Researcher: The target is a CZB domain-containing protein from Gammaproteobacteria, possibly just one domain of it. Its sequence is: MHETITQEAMASFMETVKLDHMAWKQDVYQRWLNHKGANGEVADHHQCRLGHWYYQGDGAEHYRGLPSYGALEKPHAAVHQSGLQALDALSAGSLDNSIDALGQMEQASDQTITILTRLGQEIGE

The binder is a nanobody, and it starts as: QVQLVESGGGLVQPGRSLRLSCAASGYTFSLYSMAWYRQAPGKQRELVASIGSNDFAVYADSVKGRFTISRDNGKNTVYLQMNSLKPEDTAVYYCNVNNRRYWGQGTQVTVSS

The predicted pose of the binder on its target:
């Protein structure tokens, strides 16, 4: 009973952070298309729901020892850093750098999603 | 506390080079992106270059091909190599951590005949 409830809650949390991740990327693309810039309004990897869980929440408190926990930090940070770099480069007139940074963001995003899936399985074990 | 200390600025002739350094402390340097901004008198502060924790770098169009940003995580230091300097590069150069919350004091670069 308790393990089943915990597994369901964690699976729901993992799906929620994947959706947050996709929504965050959509905001970056909308800003990019409209030349809006970040304007201090784009969350970094500490400010998103996953970041709060990872640095101050249950992730930090209970799951530090899992293999995928340690592997998550760098690609997760790279998503947020590359997305911001894309917006900053576009605002600075460097279209080619901006497009390259979007590519970096997507590569890091794929890694992050893969690791989140593995982490959810490890926590359920 | 986060501290950022810029150095390496100066007066140079056009066409010459300078290397700026920014020594960082008070946080886990290797986990954050770093950036150089510059501000000329009467102008808004503008991005020059940024470098992520994975060493991916982006540059303002006006400096691409002339400036190179790099980092040394062992020394907690970010660098800006500025080659082929032009009078329009004259500005105070500022080091910045990722989210624009932490800035150094700036270092003056003056490019003049």
């Amino acid at each position: 009973m308790h393990e089943t409830i915990t597994q369901e809650a964690m699976a729901s949390f993992m799906e929620t952070v994947k959706l947050d991740h996709m929504a965050w990327k959509q905001d970056v693309y909308q800003r990019w298309l409209n030349h809006k810039g970040a304007n201090g309004e784009v969350a970094d990897h500490h400010q998103c729901r996953l970041g709060h869980w990872y640095y101050q929440g249950d992730g930090a408190e209970h799951y530090r020892g899992l293999p995928s926990y340690g592997a998550l930090e760098k690609p997760h940070a790279a998503v947020h850093q590359s997305g911001l770099q894309a917006l900053d480069a576009l605002s600075a007139g460097s279209l080619d750098n901006s497009i390259d940074a979007l590519g970096q963001m997507e590569q890091a995003s794929d890694q992050t999603i893969t690791i989140l899936t593995r982490l959810g399985q490890e926590i359920g074990e | 506390q986060v501290q950022l200390v810029e150095s390496g600025g100066g007066l140079v002739q056009p066409g010459r080079s300078l290397r700026l350094s920014c020594a960082a402390s008070g946080y886990t340097f290797s986990l954050y992106s770093m950036a150089w901004y510059r501000q000329a008198p009467g102008k808004q502060r503008e991005l020059v270059a940024s470098i992520g924790s994975n060493d991916f770098a982006v540059y303002a169009d006006s400096v691409k091909g002339r400036f190179t940003i790099s980092r040394d995580n062992g020394k907690n230091t970010v660098y800006l190599q500025m080659n082929s300097l032009k009078p329009e590069d004259t500005a105070v150069y500022y080091c910045n951590v990722n989210n624009r919350r932490y800035w150094g004091q700036g270092t003056q670069v003056t490019v003049s005949s």

Where does it sit?

Modeller: On a mostly helical surface that includes the target's Gln81, Gln85, Asp88 and Asn97, with loops around His46 and Ser94. Numbering runs sequentially along each chain, not by an antibody scheme. All structures and binding changes here are computed predictions, not measurements.

Researcher: Suppose we introduce Y59L and N99A. What happens to binding?

Modeller: Predicted binding drops sharply. Binder Tyr59, in CDR2, hydrogen-bonds through its backbone to the target's Ser94 and Asn97, while Asn99, in CDR3, only grazes the target's Asp44. The variant cannot be placed reliably, so no new contacts can be read and neither mutation can be singled out. The starting sequence remains the working design.

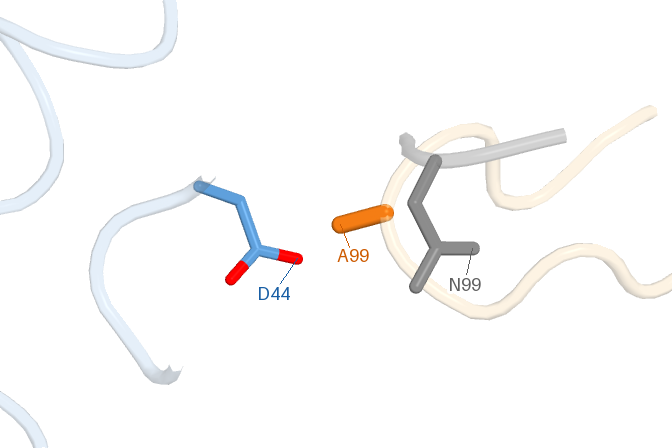
N99A near target Asp44, overlaid on the earlier pose, with the old side chain gray, the new one orange and target residues blue. Only one of the repeated predictions is pictured each time, with dashes for its possible hydrogen bonds; the discussion ignores those that don't recur across predictions.

Researcher: Is complex formation favoured or disfavoured by S33T with N99H?

Modeller: Strongly favoured, in the prediction. The binder's new His99 lies against the target's Leu84 and Asp88 and hydrogen-bonds to Asp88. In CDR1, Thr33 has less contact with target Gln81 than serine had, and binder Ala57 gains a backbone hydrogen bond to Asn97. Histidine's ring suits a mixed greasy and acidic patch, but the mutations arrive together, so neither can claim the gain. Both enter the working design.

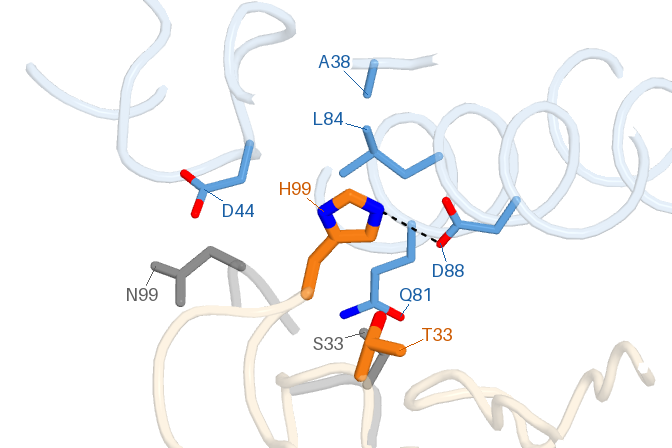
S33T and N99H with target Gln81, Leu84 and Asp88.

Researcher: Characterise the effect of Y59W.

Modeller: Favourable: predicted binding improves. Binder Trp59 keeps the backbone hydrogen bonds to the target's Ser94 and Asn97, and now also rests against Asn97. The broader indole ring probably adds contact surface without disturbing the main chain. It is carried forward.

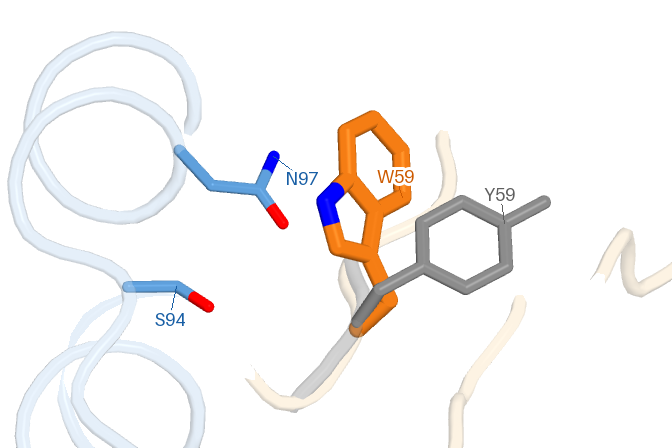
Y59W beside target Ser94 and Asn97.

Researcher: Good or bad for binding: F56Y?

Modeller: Neither, as modelled. Binder Phe56, in CDR2, lies against the target's Asp100, Ala101 and Gln104, with a backbone hydrogen bond to Gln85. Tyrosine keeps all that and adds hydrogen bonds to Asp100 and the backbone of Ala101, but binder Ala57 loses its bond to Asn97. That loss, or the cost of stripping water from a hydroxyl, may cancel the gain. Phe56 stays.

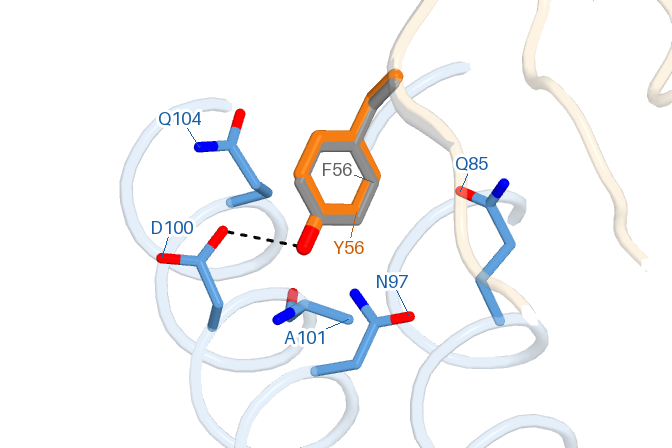
F56Y among target Gln85, Asp100, Ala101 and Gln104.

Researcher: Is V58A likely to make the binder stickier?

Modeller: No, binding is predicted to be about the same. Binder Val58, in CDR2, nestles against the target's Gln85, Ala89 and Asn97, whereas alanine reaches only Gln85. The extra contacts apparently contribute little. The working design keeps valine.

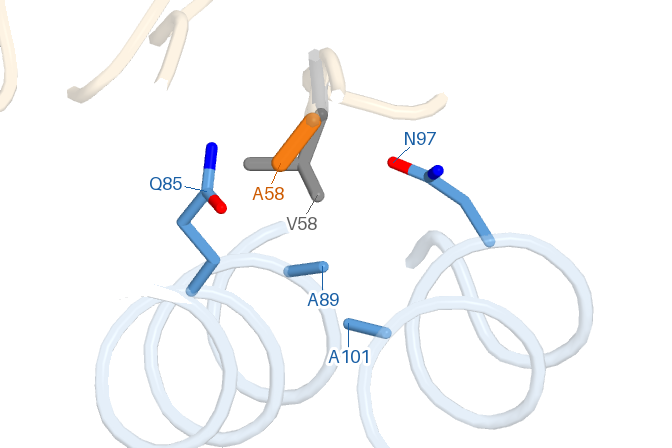
V58A with target Gln85, Ala89 and Asn97.

Researcher: And if we introduce V58Q?

Modeller: Predicted binding falls steeply. Valine's contacts with the target's Gln85, Ala89 and Asn97 give way to a complex too uncertain to interpret. Since alanine is tolerated, I infer that glutamine is too long or too polar for this space. Val58 stays.

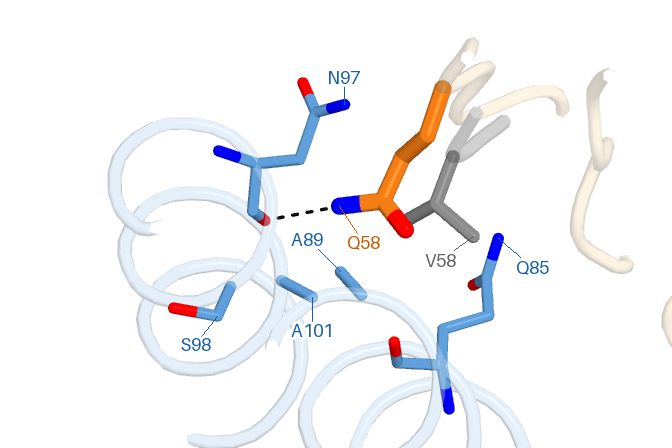
V58Q near target Gln85, Ala89 and Asn97.

Researcher: Do S50V and F56Y together favour or disfavour the complex?

Modeller: They heavily disfavour it in the model. Binder Ser50, in CDR2, hydrogen-bonds to the target's Gln85, which valine's side chain cannot do. The nanobody adopts a different pose, with Val50 against the target's Tyr29, and Tyr56 leaving the Ala101 patch for Gln26 and Tyr29. F56Y alone was neutral, so suspicion falls on S50V. Neither is kept.

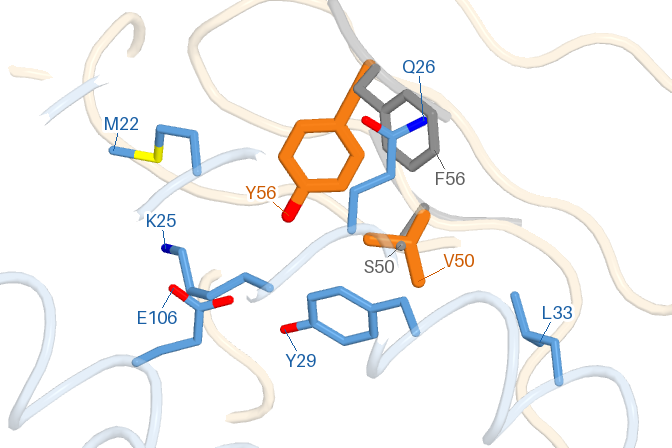
S50V and F56Y near target Gln26 and Tyr29, with the earlier binder overlaid on the variant's pose.

Researcher: How would you characterise Y32H?

Modeller: Neutral: predicted binding hardly moves. Binder Tyr32, in CDR1, leans on the target's His46, while the smaller histidine just brushes His46 and Gln81. Close contact from this ring seems dispensable. The working design is unchanged.

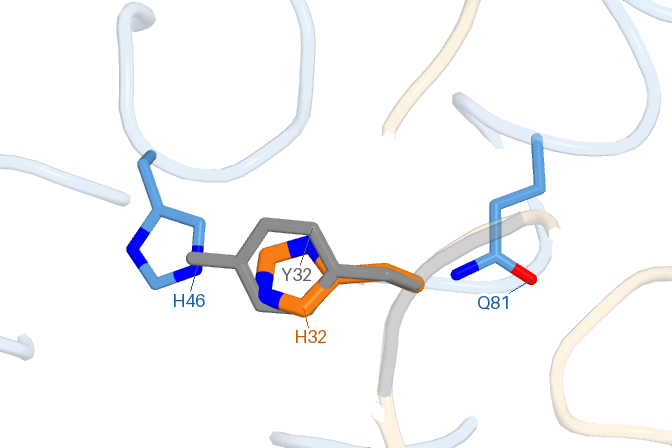
Y32H with target His46 and Gln81.

Researcher: Are Y32N and H99A together good or bad?

Modeller: Neither, by prediction. Binder Asn32 gives up the target's His46 and only skims Gln81. Ala99 loses the hydrogen bond to Asp88 and retains just a slight touch on Leu84. So histidine's contacts may matter less than they appeared to. Tolerance of Ala99 also points to Y59L in the earlier Y59L and N99A design, though the background differs. Neither mutation is adopted.

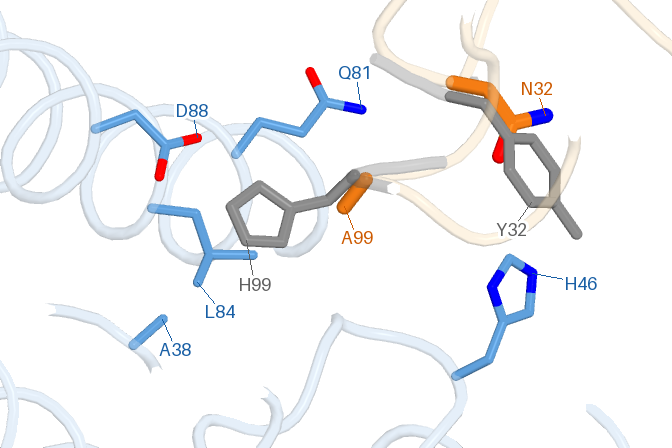
Y32N and H99A with target His46, Gln81, Leu84 and Asp88.

Researcher: Would W59R make it stickier?

Modeller: No, it is predicted to be less sticky. Binder Arg59 preserves the backbone hydrogen bonds to the target's Ser94 and Asn97 but loses tryptophan's packing against Asn97. A flexible, charged chain seems a poor substitute for a broad, rigid ring. Trp59 stays.

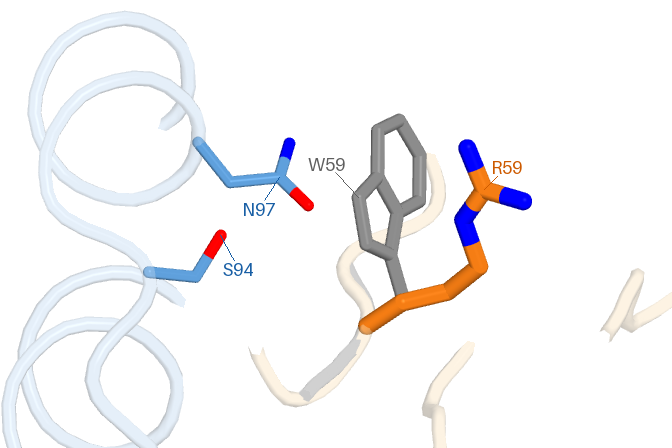
W59R beside target Ser94 and Asn97.

Researcher: What happens to binding with N54V and F56T?

Modeller: It is predicted to decrease greatly. In CDR2, binder Asn54 lightly touches the target's Ala78, Gln81, Ser82 and Gln104, and valine settles against Ala78. Thr56 retains the backbone bond to Gln85 and contact with Gln104, but no longer covers Asp100 and Ala101. Binder Tyr32 gains contact with His45 and a hydrogen bond to His46, which does not compensate. Losing the ring at 56 is a plausible cause, though N54V could contribute. Both are left behind.

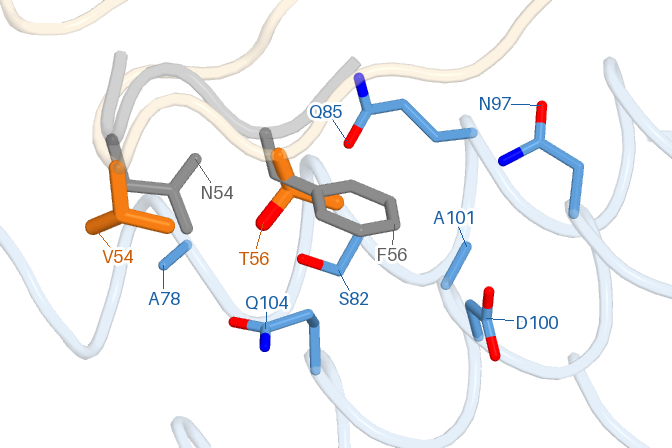
N54V and F56T with target Ala78, Asp100, Ala101 and Gln104.

Researcher: Is the complex favoured or disfavoured by S50V alone?

Modeller: Strongly disfavoured, the model says. The binder's hydrogen bond from Ser50 to the target's Gln85 disappears, and the pose again changes, putting Val50 against target Tyr29. This mutation is therefore enough to produce a large predicted loss without F56Y. Ser50 stays.

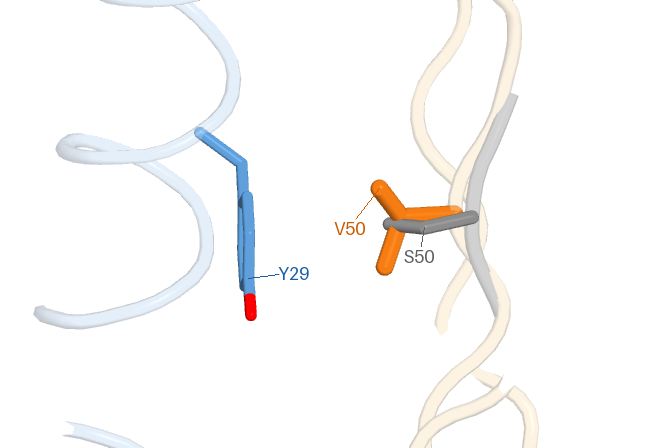
S50V near target Tyr29, with the earlier binder overlaid on the variant's pose.

Researcher: Characterise the effect of S53G.

Modeller: Neutral: computed binding is essentially unaltered. Binder Ser53, in CDR2, hydrogen-bonds to the target's Gln81 through both backbone and side chain. Glycine keeps the backbone bond, so this hydroxyl appears expendable. The working design retains serine.

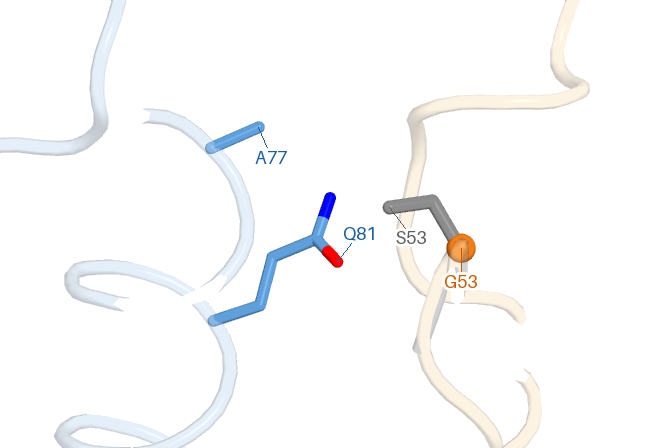
S53G with target Ala77 and Gln81.

Researcher: Good or bad: Y32P with H99N?

Modeller: Good, according to the prediction. Binder Pro32 leaves the target's His46 and only grazes Gln81, while Asn99, the original residue, loses the Asp88 hydrogen bond and most of the Leu84 contact. The gain appears elsewhere: binder Phe29, in CDR1, now lies against the target's Asp44, His45 and His46. Proline restricts the backbone and may shape the loop to present Phe29, which would explain why histidine and asparagine at 32 brought no benefit. The mutations are not separated, so that is an inference. Both join the working design.

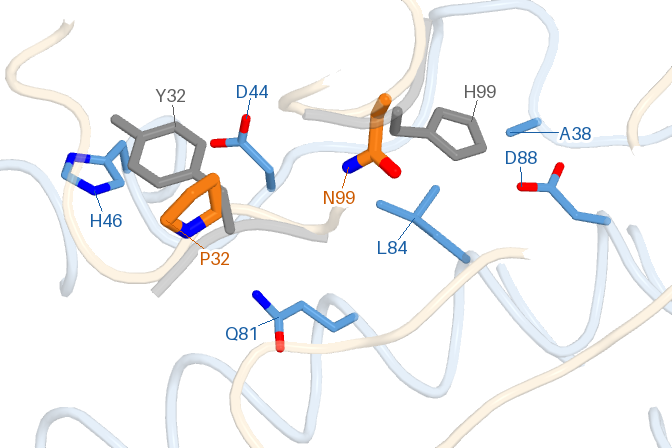
Y32P and H99N with target Asp44, His46, Gln81, Leu84 and Asp88.

Researcher: Is S50M likely to make the binder stickier?

Modeller: No, far less sticky in the model. Binder Met50 forfeits the hydrogen bond to the target's Gln85 and, in a changed pose, meets the target's Tyr29 and Leu102. Methionine and valine are both larger and less polar than serine, so lost bonding, crowding or both could be responsible. Ser50 is retained.

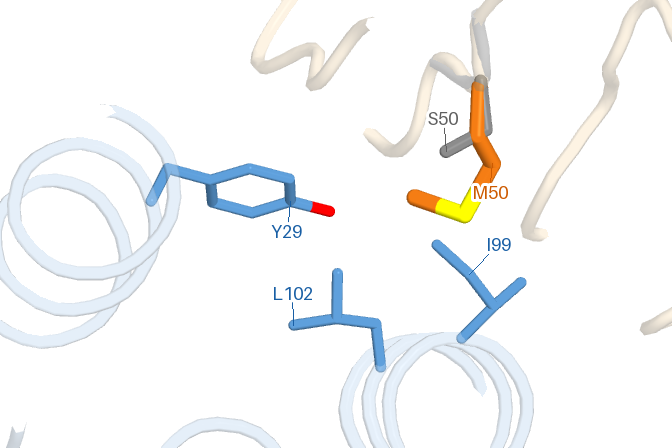
S50M near target Tyr29 and Leu102, with the earlier binder overlaid on the variant's pose.

Researcher: Suppose we introduce I51F and S53G. What does binding do?

Modeller: Predicted binding decreases. In CDR2, binder Phe51 has only the faint contact with target Gln85 that isoleucine had. Gly53 again keeps just its backbone bond to Gln81, and binder Asn99 moves closer against Leu84. These contacts don't explain the loss. S53G was neutral on an earlier working design, so I suspect the bulky Phe51 disturbs the nanobody's own packing. Neither is kept.

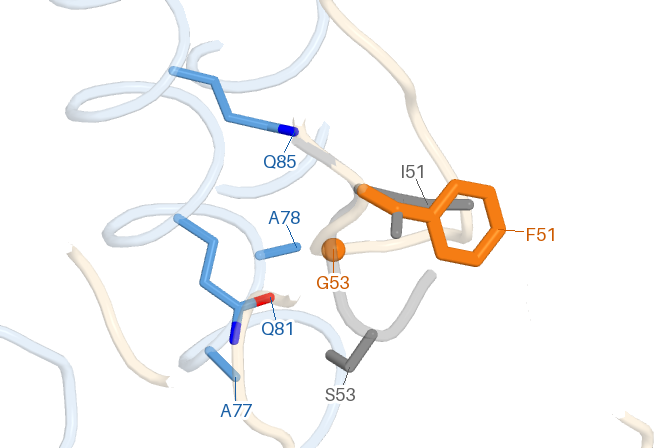
I51F and S53G with target Gln81 and Gln85.

Researcher: Which design comes out best overall?

Modeller: The one carrying Y32P, S33T and Y59W, with position 99 back to asparagine. It is predicted to bind far better than the start, and its interface is modelled with confidence. Its sequence is: QVQLVESGGGLVQPGRSLRLSCAASGYTFSLPTMAWYRQAPGKQRELVASIGSNDFAVWADSVKGRFTISRDNGKNTVYLQMNSLKPEDTAVYYCNVNNRRYWGQGTQVTVSS

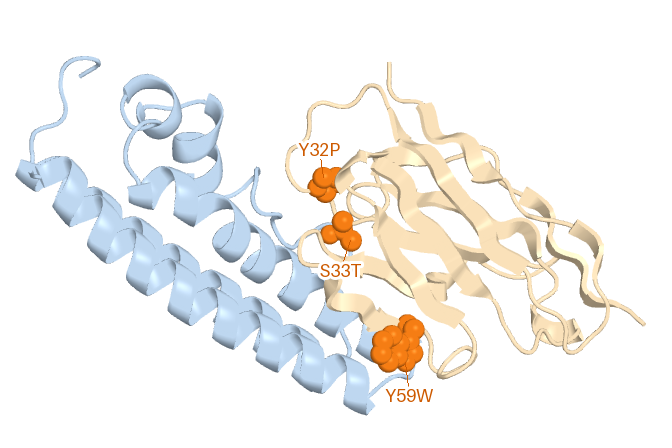
The whole final complex, with the target pale blue, the binder pale orange and side chains that differ from the start as orange spheres.

Researcher: So what does this target want from a binder?

Modeller: The predictions favour an interface built around the binder's CDR2. Position 50 does best with small, polar serine, bonding to the target's Gln85. Position 56 suits an aromatic ring, phenylalanine or tyrosine, over Asp100, Ala101 and Gln104. Position 58 takes a small nonpolar side chain, and 59 prefers tryptophan against Asn97. Backbone hydrogen bonds run along this stretch, to the target's Gln81, Gln85, Ser94 and Asn97.

In the binder's CDR1, the favoured arrangement has Pro32 and Thr33, with Phe29 against the target's Asp44 to His46 loop and Leu31 against Glu73, Lys74 and Ala77. Binder Arg100 forms a salt bridge with Asp88, and framework Asp61 bonds through its backbone to Ala92 and Ser94, though the roles of Phe29, Leu31, Arg100 and Asp61 rest on modelled contacts alone. The side chains at 53 and 99 appear forgiving.

The predictions argue against larger hydrophobic residues at 50, glutamine at 58 and arginine at 59. Less certainly, because they came in pairs, they also discourage leucine at 59, phenylalanine at 51, and threonine at 56 with valine at 54.